Mutating a nanobody against thiamine biosynthesis protein ThiS

The target, ThiS: MELIVNGKTRTVADDATITRLLEELQINPLRVAVQLNERIIKRELHESTLLQAGDTLEIITFMAGGSS

The starting nanobody, numbered sequentially rather than by an antibody scheme: EVQLVESGGGLVQPGGSLRLSCAASGRSLSPYVMAWYRQAPGKGRELVAGITSSGSADYADSVKGRFTISRDNAKNTLYLQMNSLRPEDTAVYYCAAGLIRVGRITGRLTFVPHYWGQGTLVTVSS

The two are predicted to dock like this:
Amino acid sequence: MELIVNGKTRTVADDATITRLLEELQINPLRVAVQLNERIIKRELHESTLLQAGDTLEIITFMAGGSS
Amino acid sequence: EVQLVESGGGLVQPGGSLRLSCAASGRSLSPYVMAWYRQAPGKGRELVAGITSSGSADYADSVKGRFTISRDNAKNTLYLQMNSLRPEDTAVYYCAAGLIRVGRITGRLTFVPHYWGQGTLVTVSS
């Protein structure tokens, strides 16, 4: 299925959760916040939250404070 | 795949207590949101209580203060402790396991049940 992640289209496995997406992107889940469809999703819910085609995610890094 | 089996139902007098169990096989329940539903004769299935993978619980107003949902991920089991039972609690109680999704437009969280048990009957009567 196709999602929008940080403004870019990305293809991911069907039935993926937020946890699976972060694993595919090789992102440390402890270093980010995830906004799904304009709602911040608590880390404790990442493995329980299904993604759907056309979902919009913003993955927001806590470290470093801004540029990259 | 997950199979869910409820137990602990039976006949109890008003004011009594029962503890329901829901044992899972096939997979760990740890990533799932779990819930108890009930269906009284001639009525629709209604949500009784839900519990997140981390243990945060929520209840229907009709059972708050009387029922307690809990889970033991190591034993792969969901529980419902029912105290101060009333005749209107008479129903078949179902265990459900599933995930949540967030509405693309609304941002609303919705429970999406993937697995259901067969149900256990609770009768509250003199």
């Amino acid at each position: 299925m196709e999602l929008i992640v940080n403004g870019k289209t990305r293809t991911v496995a069907d039935d993926a959760t937020i946890t699976r997406l972060l694993e595919e992107l090789q992102i440390n889940p402890l270093r980010v916040a995830v906004q799904l469809n304009e709602r911040i999703i608590k880390r404790e819910l990442h493995e329980s939250t299904l993604l759907q085609a056309g979902d919009t995610l913003e993955i927001i890094t806590f470290m470093a404070g801004g540029s990259s | 795949e997950v199979q869910l089996v409820e137990s602990g139902g039976g006949l109890v007098q008003p004011g009594g207590s029962l503890r329901l169990s829901c044992a899972a096989s096939g997979r760990s329940l740890s990533p799932y949101v779990m819930a108890w539903y009930r269906q009284a004769p001639g009525k629709g299935r209604e949500l009784v209580a839900g519990i997140t993978s981390s243990g945060s619980a929520d209840y229907a107003d009709s059972v708050k203060g009387r029922f307690t949902i809990s889970r033991d991920n190591a034993k792969n089991t969901l529980y419902l402790q029912m105290n101060s039972l009333r005749p209107e609690d008479t129903a078949v109680y179902y265990c459900a396991a599933g995930l949540i999704r967030v509405g693309r437009i609304t941002g609303r969280l919705t429970f999406v049940p993937h697995y259901w048990g067969q149900g256990t009957l609770v009768t509250v009567s003199s």

All structures and changes in binding described here come from prediction, not from measurement.

What does S53Y/S54H/I100D/R104N do to the starting nanobody? Its S53 and S54 contact target E44, R104 meets target N37 and G54, and I100 rests on target L45 and T49 while pairing backbones with S48 and L50. Predicted binding is greatly reduced, and the variant cannot be placed reliably on ThiS. Burying a charge at position 100 may be costly, though the trial does not separate the mutations.

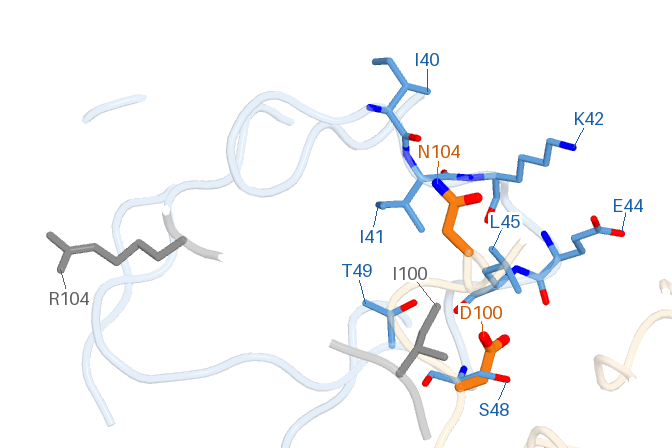
I100D and R104N laid onto the earlier design's pose near target E44, L45, S48 and T49, with old side chains gray, new ones orange and target residues blue. Throughout, dashed lines are the polar contacts of just the one model drawn; the discussion ignores those that don't recur across predictions.

How does the starting design respond to S30G/S53T/L99G/L109F? Binder S30 grazes target E47, S53 hydrogen-bonds to the backbone of target E44, L99 lies against target S48 and L50, and L109 against target R39. The predicted effect is negative. No dependable complex emerges, but losing the nonpolar side chain at 99 is one plausible cause.

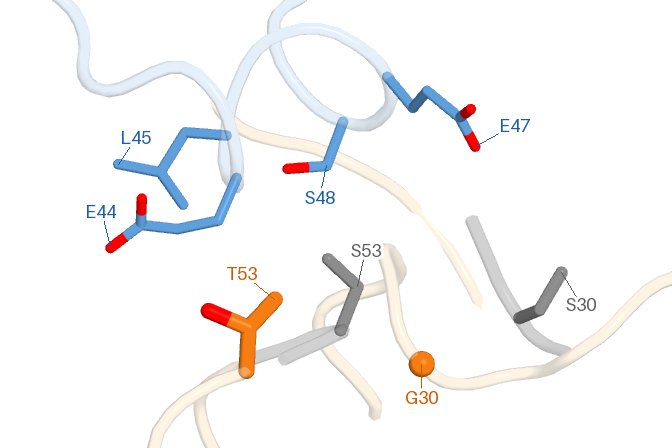
S53T and S30G beside target E44, L45, E47 and S48.

What if a stretch of CDR3 is rewritten as R101G/V102N/G103A/R104L? The original residues run along target Q52, L36, R39, N37 and G54, with binder V102 covering L36 and R39. Predicted affinity is much lower, and the binding geometry is uncertain. The mutations could disturb both the loop's shape and its packing.

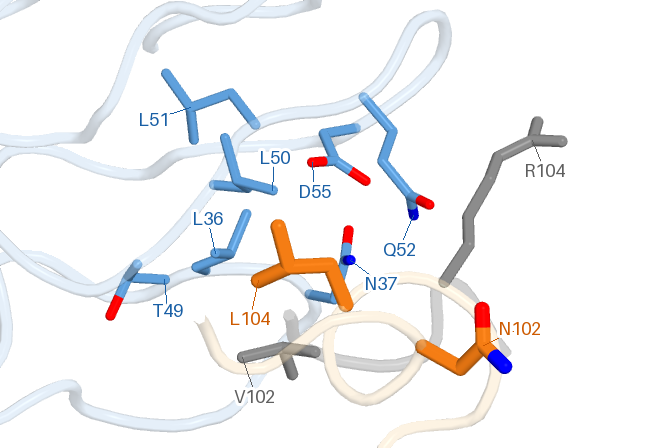
R104L and V102N laid onto the earlier design's pose, near target L36, N37, Q52 and D55.

How does S30G/V33T/L99S/L109F fare? In the starting design, S30 and V33 brush target E47 and S48 respectively, L99 contacts target S48 and L50, and L109 meets target R39. The set is expected to hurt. Without a trustworthy model of the complex, poorer packing by the small, polar serine at 99 is only a guess.

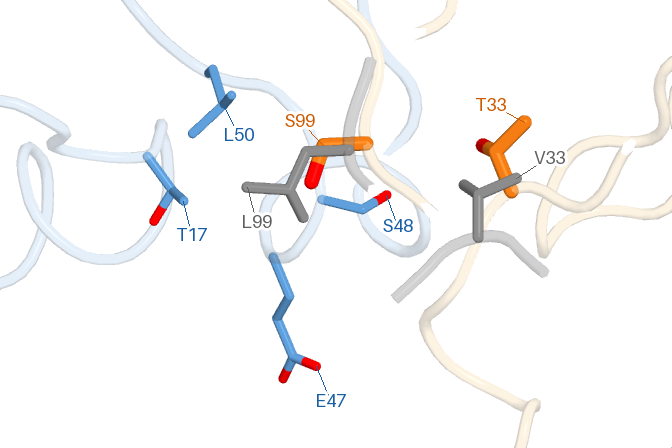
L99S and V33T with target T17, E47, S48 and L50.

What about P31K/R101L/V102D/G103N? Binder P31, in CDR1, rests on target E47 and bonds through its backbone to S48. In CDR3, R101 meets target Q52, V102 covers target L36 and R39, and G103 grazes target N37. The combination is predicted to be deleterious, so the starting design is retained. The variant's placement is unclear, though a charged aspartate may be ill suited to the nonpolar target L36.

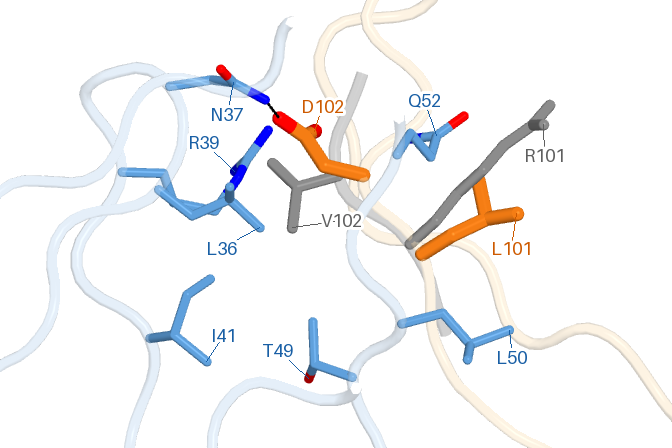
V102D and R101L near target L36, N37, R39 and Q52.

What comes of S28D/S30N/L99F/L109M? Binder S28 has no stable contact, S30 skims target E47, L99 sits on target S48 and L50, and L109 on target R39. Predicted binding is improved, and all four mutations are carried forward. F99 keeps the leucine's partners and adds target T17, while binder R101 now reaches target L50. The other mutated positions keep their contacts as they were, which suggests that the broader aromatic ring is useful, without proving it.

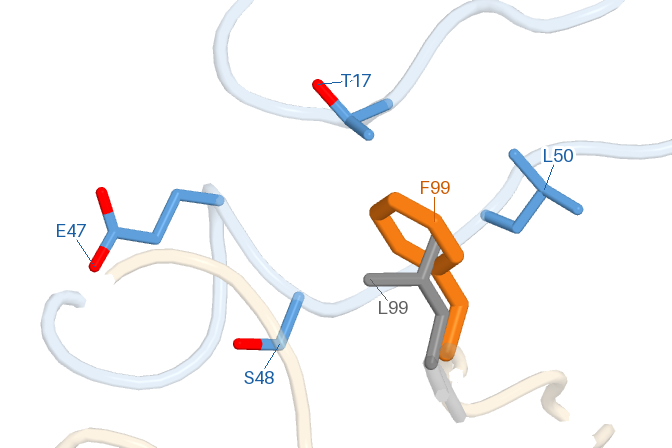
L99F among target T17, E47, S48 and L50.

How does R104G alter the best design so far? This CDR3 arginine lies across target loop residues N37, G54 and D55. Predicted affinity is lower. The glycine only brushes N37, and binder V102 loses a backbone hydrogen bond to target Q52, although binder R101 gains a bond to that residue. A long, positive side chain probably suits this patch because it can span the loops and approach the acidic D55.

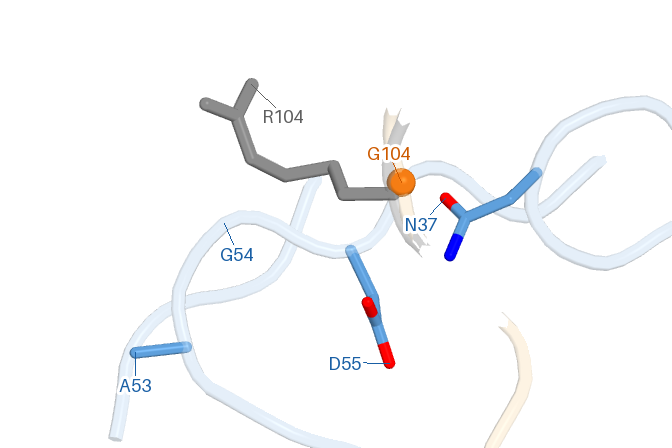
R104G beside target N37, A53, G54 and D55.

What does V102N do by itself? The binder's valine sits against target L36 and R39, with its backbone hydrogen-bonded to N37 and Q52. The predicted effect is strongly negative, and the complex can no longer be modelled with confidence. Asparagine is similar in size but polar, so the site likely needs a nonpolar group against L36, in keeping with the earlier sets containing V102N and V102D.

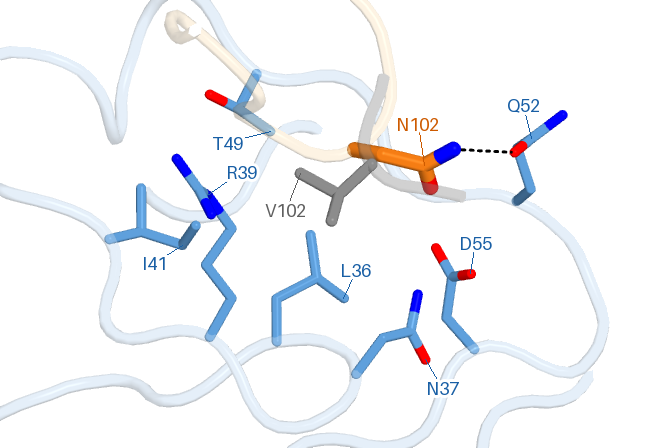
V102N with target L36, N37, R39 and Q52.

And F99S on its own? The binder's ring spans target T17, S48 and L50. Predicted binding is reduced. Serine retains only L50, and the backbone bond from binder V102 to target Q52 also disappears. This supports the idea that position 99 needs enough bulk to cover the surface between T17 and L50.

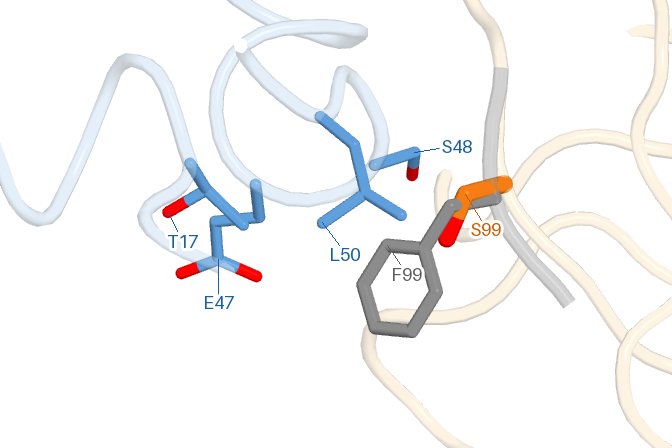
F99S near target T17, E47, S48 and L50.

What is the effect of Y32I/V33I/S54K/D58K? In CDR1, Y32 and V33 make only light contact with target S48, while in CDR2, S54 rests on target E44 and D58 has no lasting partner. The set is predicted to be beneficial, and all four mutations join the best design so far. Both isoleucines settle against target S48, with I32 also reaching E47. K54 stays on target E44, binder S56 gains a hydrogen bond to it, and K58 still has no regular contact. Closer packing and more positive charge near an acidic patch may both contribute, but their shares cannot be separated.

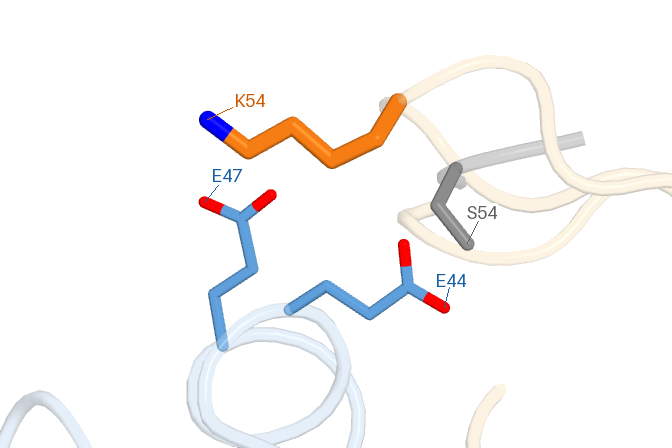
S54K beside target E44 and E47.

What happens with G98I? This glycine, near the start of CDR3, makes no consistent contact with ThiS. Predicted affinity is much higher, and the mutation is kept. The isoleucine has no consistent target contact either, and the changes appear elsewhere. In CDR1, D28 forms a salt bridge with target R20, and R27 forms one with target E23 while also approaching the like-charged R20. Meanwhile binder I33 loses its packing on target S48, and binder S53 and S56 lose hydrogen bonds to target E47 and E44. The effect seems indirect: replacing a flexible glycine with a branched side chain may reshape or stiffen the loops so that CDR1 meets the target's charged helix.

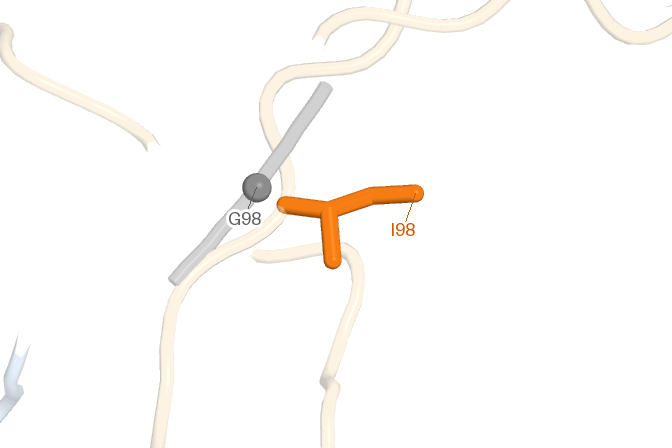
G98I, with no target residue close enough to be drawn.

How does this design take D28N/N30G/F99S/M109F? Binder D28 pairs with target R20, N30 rests on target E47 and bonds through its backbone to S48, F99 covers target T17, S48 and L50, and M109 lies on target R39. Predicted binding is sharply reduced. Positions 28 and 30 disengage, S99 holds only L50, and binder I100 loses its packing on target L45 and T49. F109 adds target I41, but that apparently cannot offset losses across two loops.

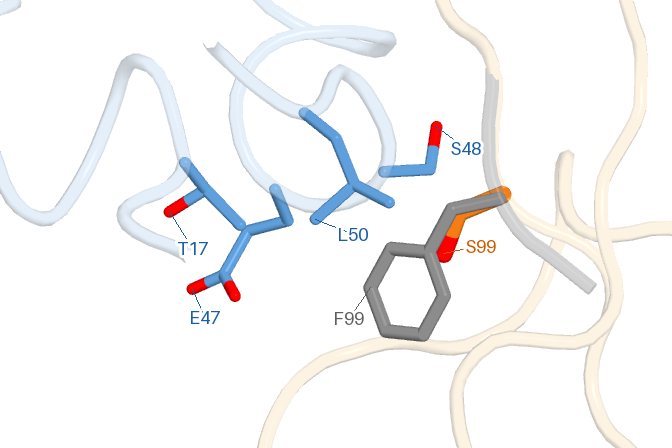
F99S shown with target T17, E47, S48 and L50.

What does R101G do alone? In the best design so far, this CDR3 arginine only skims target L50 and Q52. The mutation is expected to hurt badly, and it leaves no reliable binding geometry. Such light contacts do not explain so large an effect. Glycine may loosen the backbone between binder I100 and V102, both of which hydrogen-bond to the target.

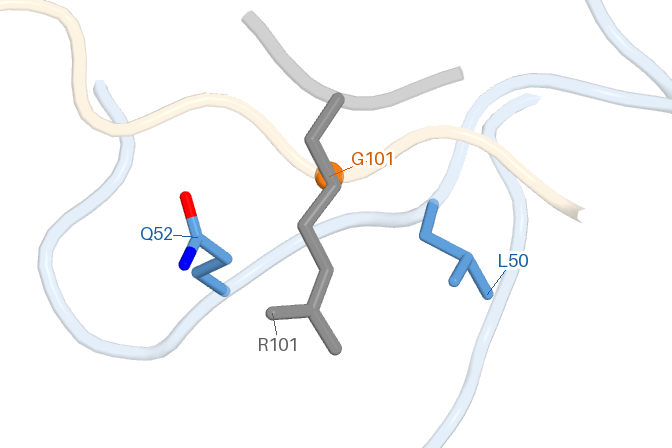
R101G laid onto the earlier design's pose, beside target L50 and Q52.

How does P31L compare with the best design so far? The CDR1 proline now just grazes target S48. The predicted effect is negative. Leucine finds no stable partner, binder D28 loses its salt bridge to target R20, and binder N30 loses its backbone bond to target S48. Proline's rigid ring probably holds the loop in a shape that presents these neighbours to ThiS.

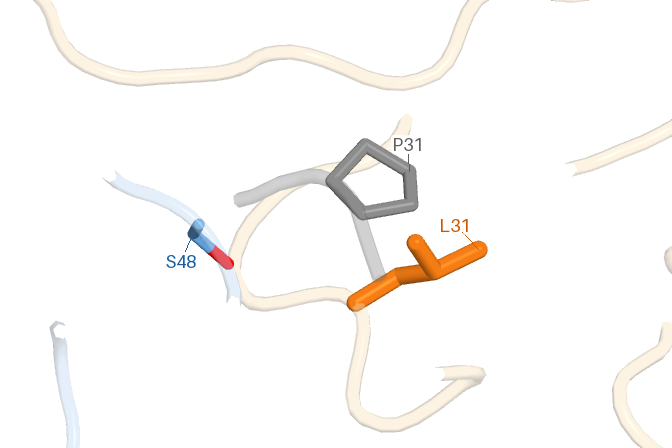
P31L next to target S48.

What follows from D28N/I32Y/K54S/F99S? Binder D28 forms its salt bridge with target R20, I32 lies on target S48, K54 no longer has a steady partner, and F99 covers target T17, S48 and L50. Predicted affinity is far lower. Y32 still meets S48, S54 brushes target E44, and binder P31 gains target E47. However, N28 disengages, S99 keeps only L50, binder R27 loses its salt bridge, and binder N30 lets go of E47 and S48. A weaker CDR1 grip likely adds to the cost already seen for F99S.

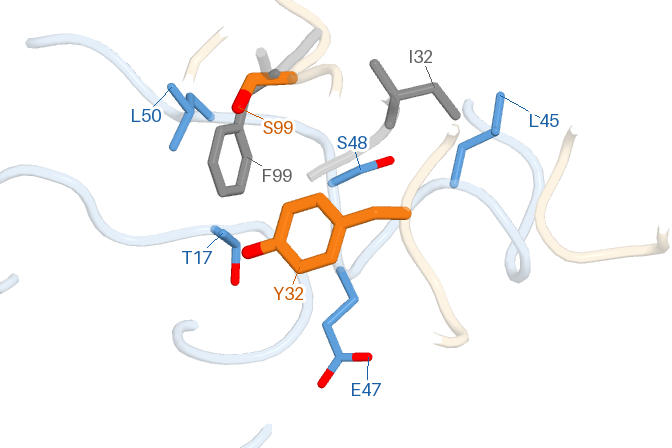
F99S and I32Y among target T17, L45, E47, S48 and L50.

What difference does R104K make? The binder's arginine stretches over target N37, G54 and D55. Predicted binding is essentially unchanged, and arginine stays in the design. Lysine keeps N37 and D55 and hydrogen-bonds to the backbone of target A53. Set beside R104G, this suggests that length and positive charge matter more here than arginine's particular end group.

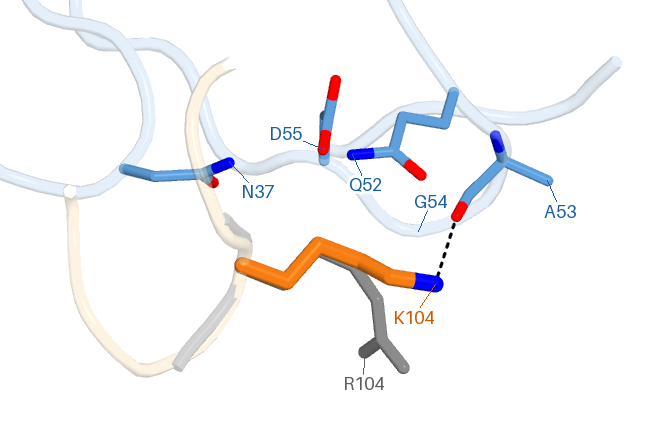
R104K with target N37, Q52, A53, G54 and D55.

Where does D28T/N30G/I32Y/F99S lead? The original binder residues engage target R20 through D28, E47 and S48 through N30, S48 through I32, and T17, S48 and L50 through F99. The set is predicted to be strongly deleterious. T28 merely brushes target E47, G30 loses contact, and S99 retains only L50, although Y32 stays on S48 and binder P31 picks up E47. The salt bridge from binder R27 to target E23 and a hydrogen bond from binder H114 to target D15 also vanish. Losing the charge pairs together with the aromatic ring is again a plausible explanation.

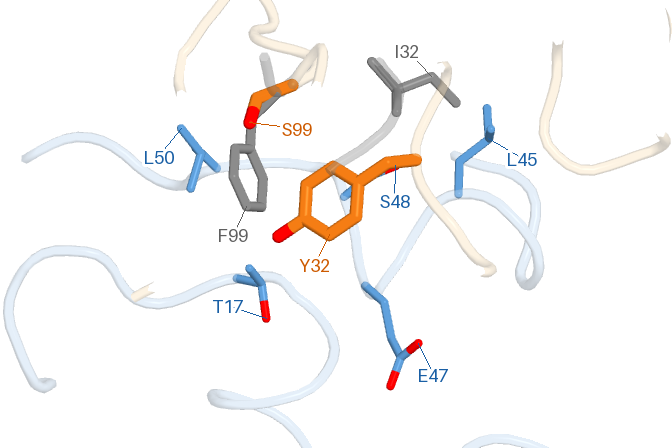
F99S and I32Y near target T17, L45, E47, S48 and L50.

How does N30D/I32L/R104S/Y115F turn out? Binder N30 contacts target E47 and S48, I32 rests on target S48, R104 spans target N37, G54 and D55, and Y115 in CDR3 grazes target D15. Predicted binding is greatly reduced. D30 and F115 have no stable partners, L32 and S104 keep only faint contacts, and both CDR1 salt bridges are lost. Aspartate may be repelled by target E47, and serine is probably too short at 104, but no mutation is tested alone here.

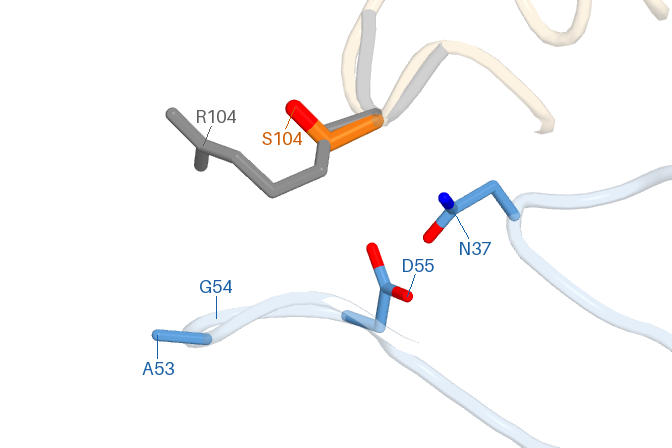
R104S beside target N37, A53, G54 and D55.

The best design overall carries S28D/S30N/Y32I/V33I/S54K/D58K/G98I/L99F/L109M. Its predicted binding is greatly improved over the starting nanobody, and its interface is modelled with confidence.

Its sequence: EVQLVESGGGLVQPGGSLRLSCAASGRDLNPIIMAWYRQAPGKGRELVAGITSKGSAKYADSVKGRFTISRDNAKNTLYLQMNSLRPEDTAVYYCAAIFIRVGRITGRMTFVPHYWGQGTLVTVSS

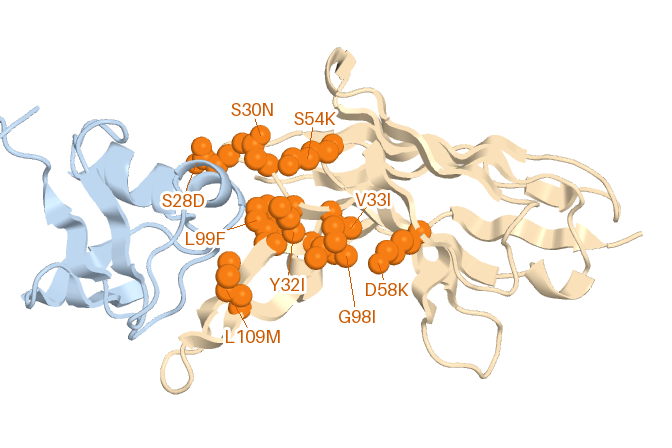
The whole final complex, with the target pale blue, the binder pale orange and the side chains that differ from the start as orange spheres.

What, then, does ThiS want from a binder? The predictions favor an interface built around CDR3. Binder I100 packs against target L45 and T49 and pairs backbones with S48 and L50. Around it, they favor a large aromatic side chain at 99 over target T17, S48 and L50, a nonpolar valine at 102 against target L36 and R39, and a long, positive arginine or lysine at 104 beside target N37 and D55. Binder G107 and M109 hold target R39, and binder H114 bonds to target D15.

In CDR1, the favored design matches the charges of a target helix, with binder R27 opposite E23 and binder D28 opposite R20, while N30 and I32 sit on the target's E47 and S48 patch, though none of these positions is tested singly. Residues with little or no contact count too: the predictions prefer proline at 31, isoleucine at 98 and arginine at 101, probably for the loop shapes they support. They disfavor glycine at 98, 101 or 104, small or polar replacements at 99 and 102, and changes that pull CDR1 away from its salt bridges.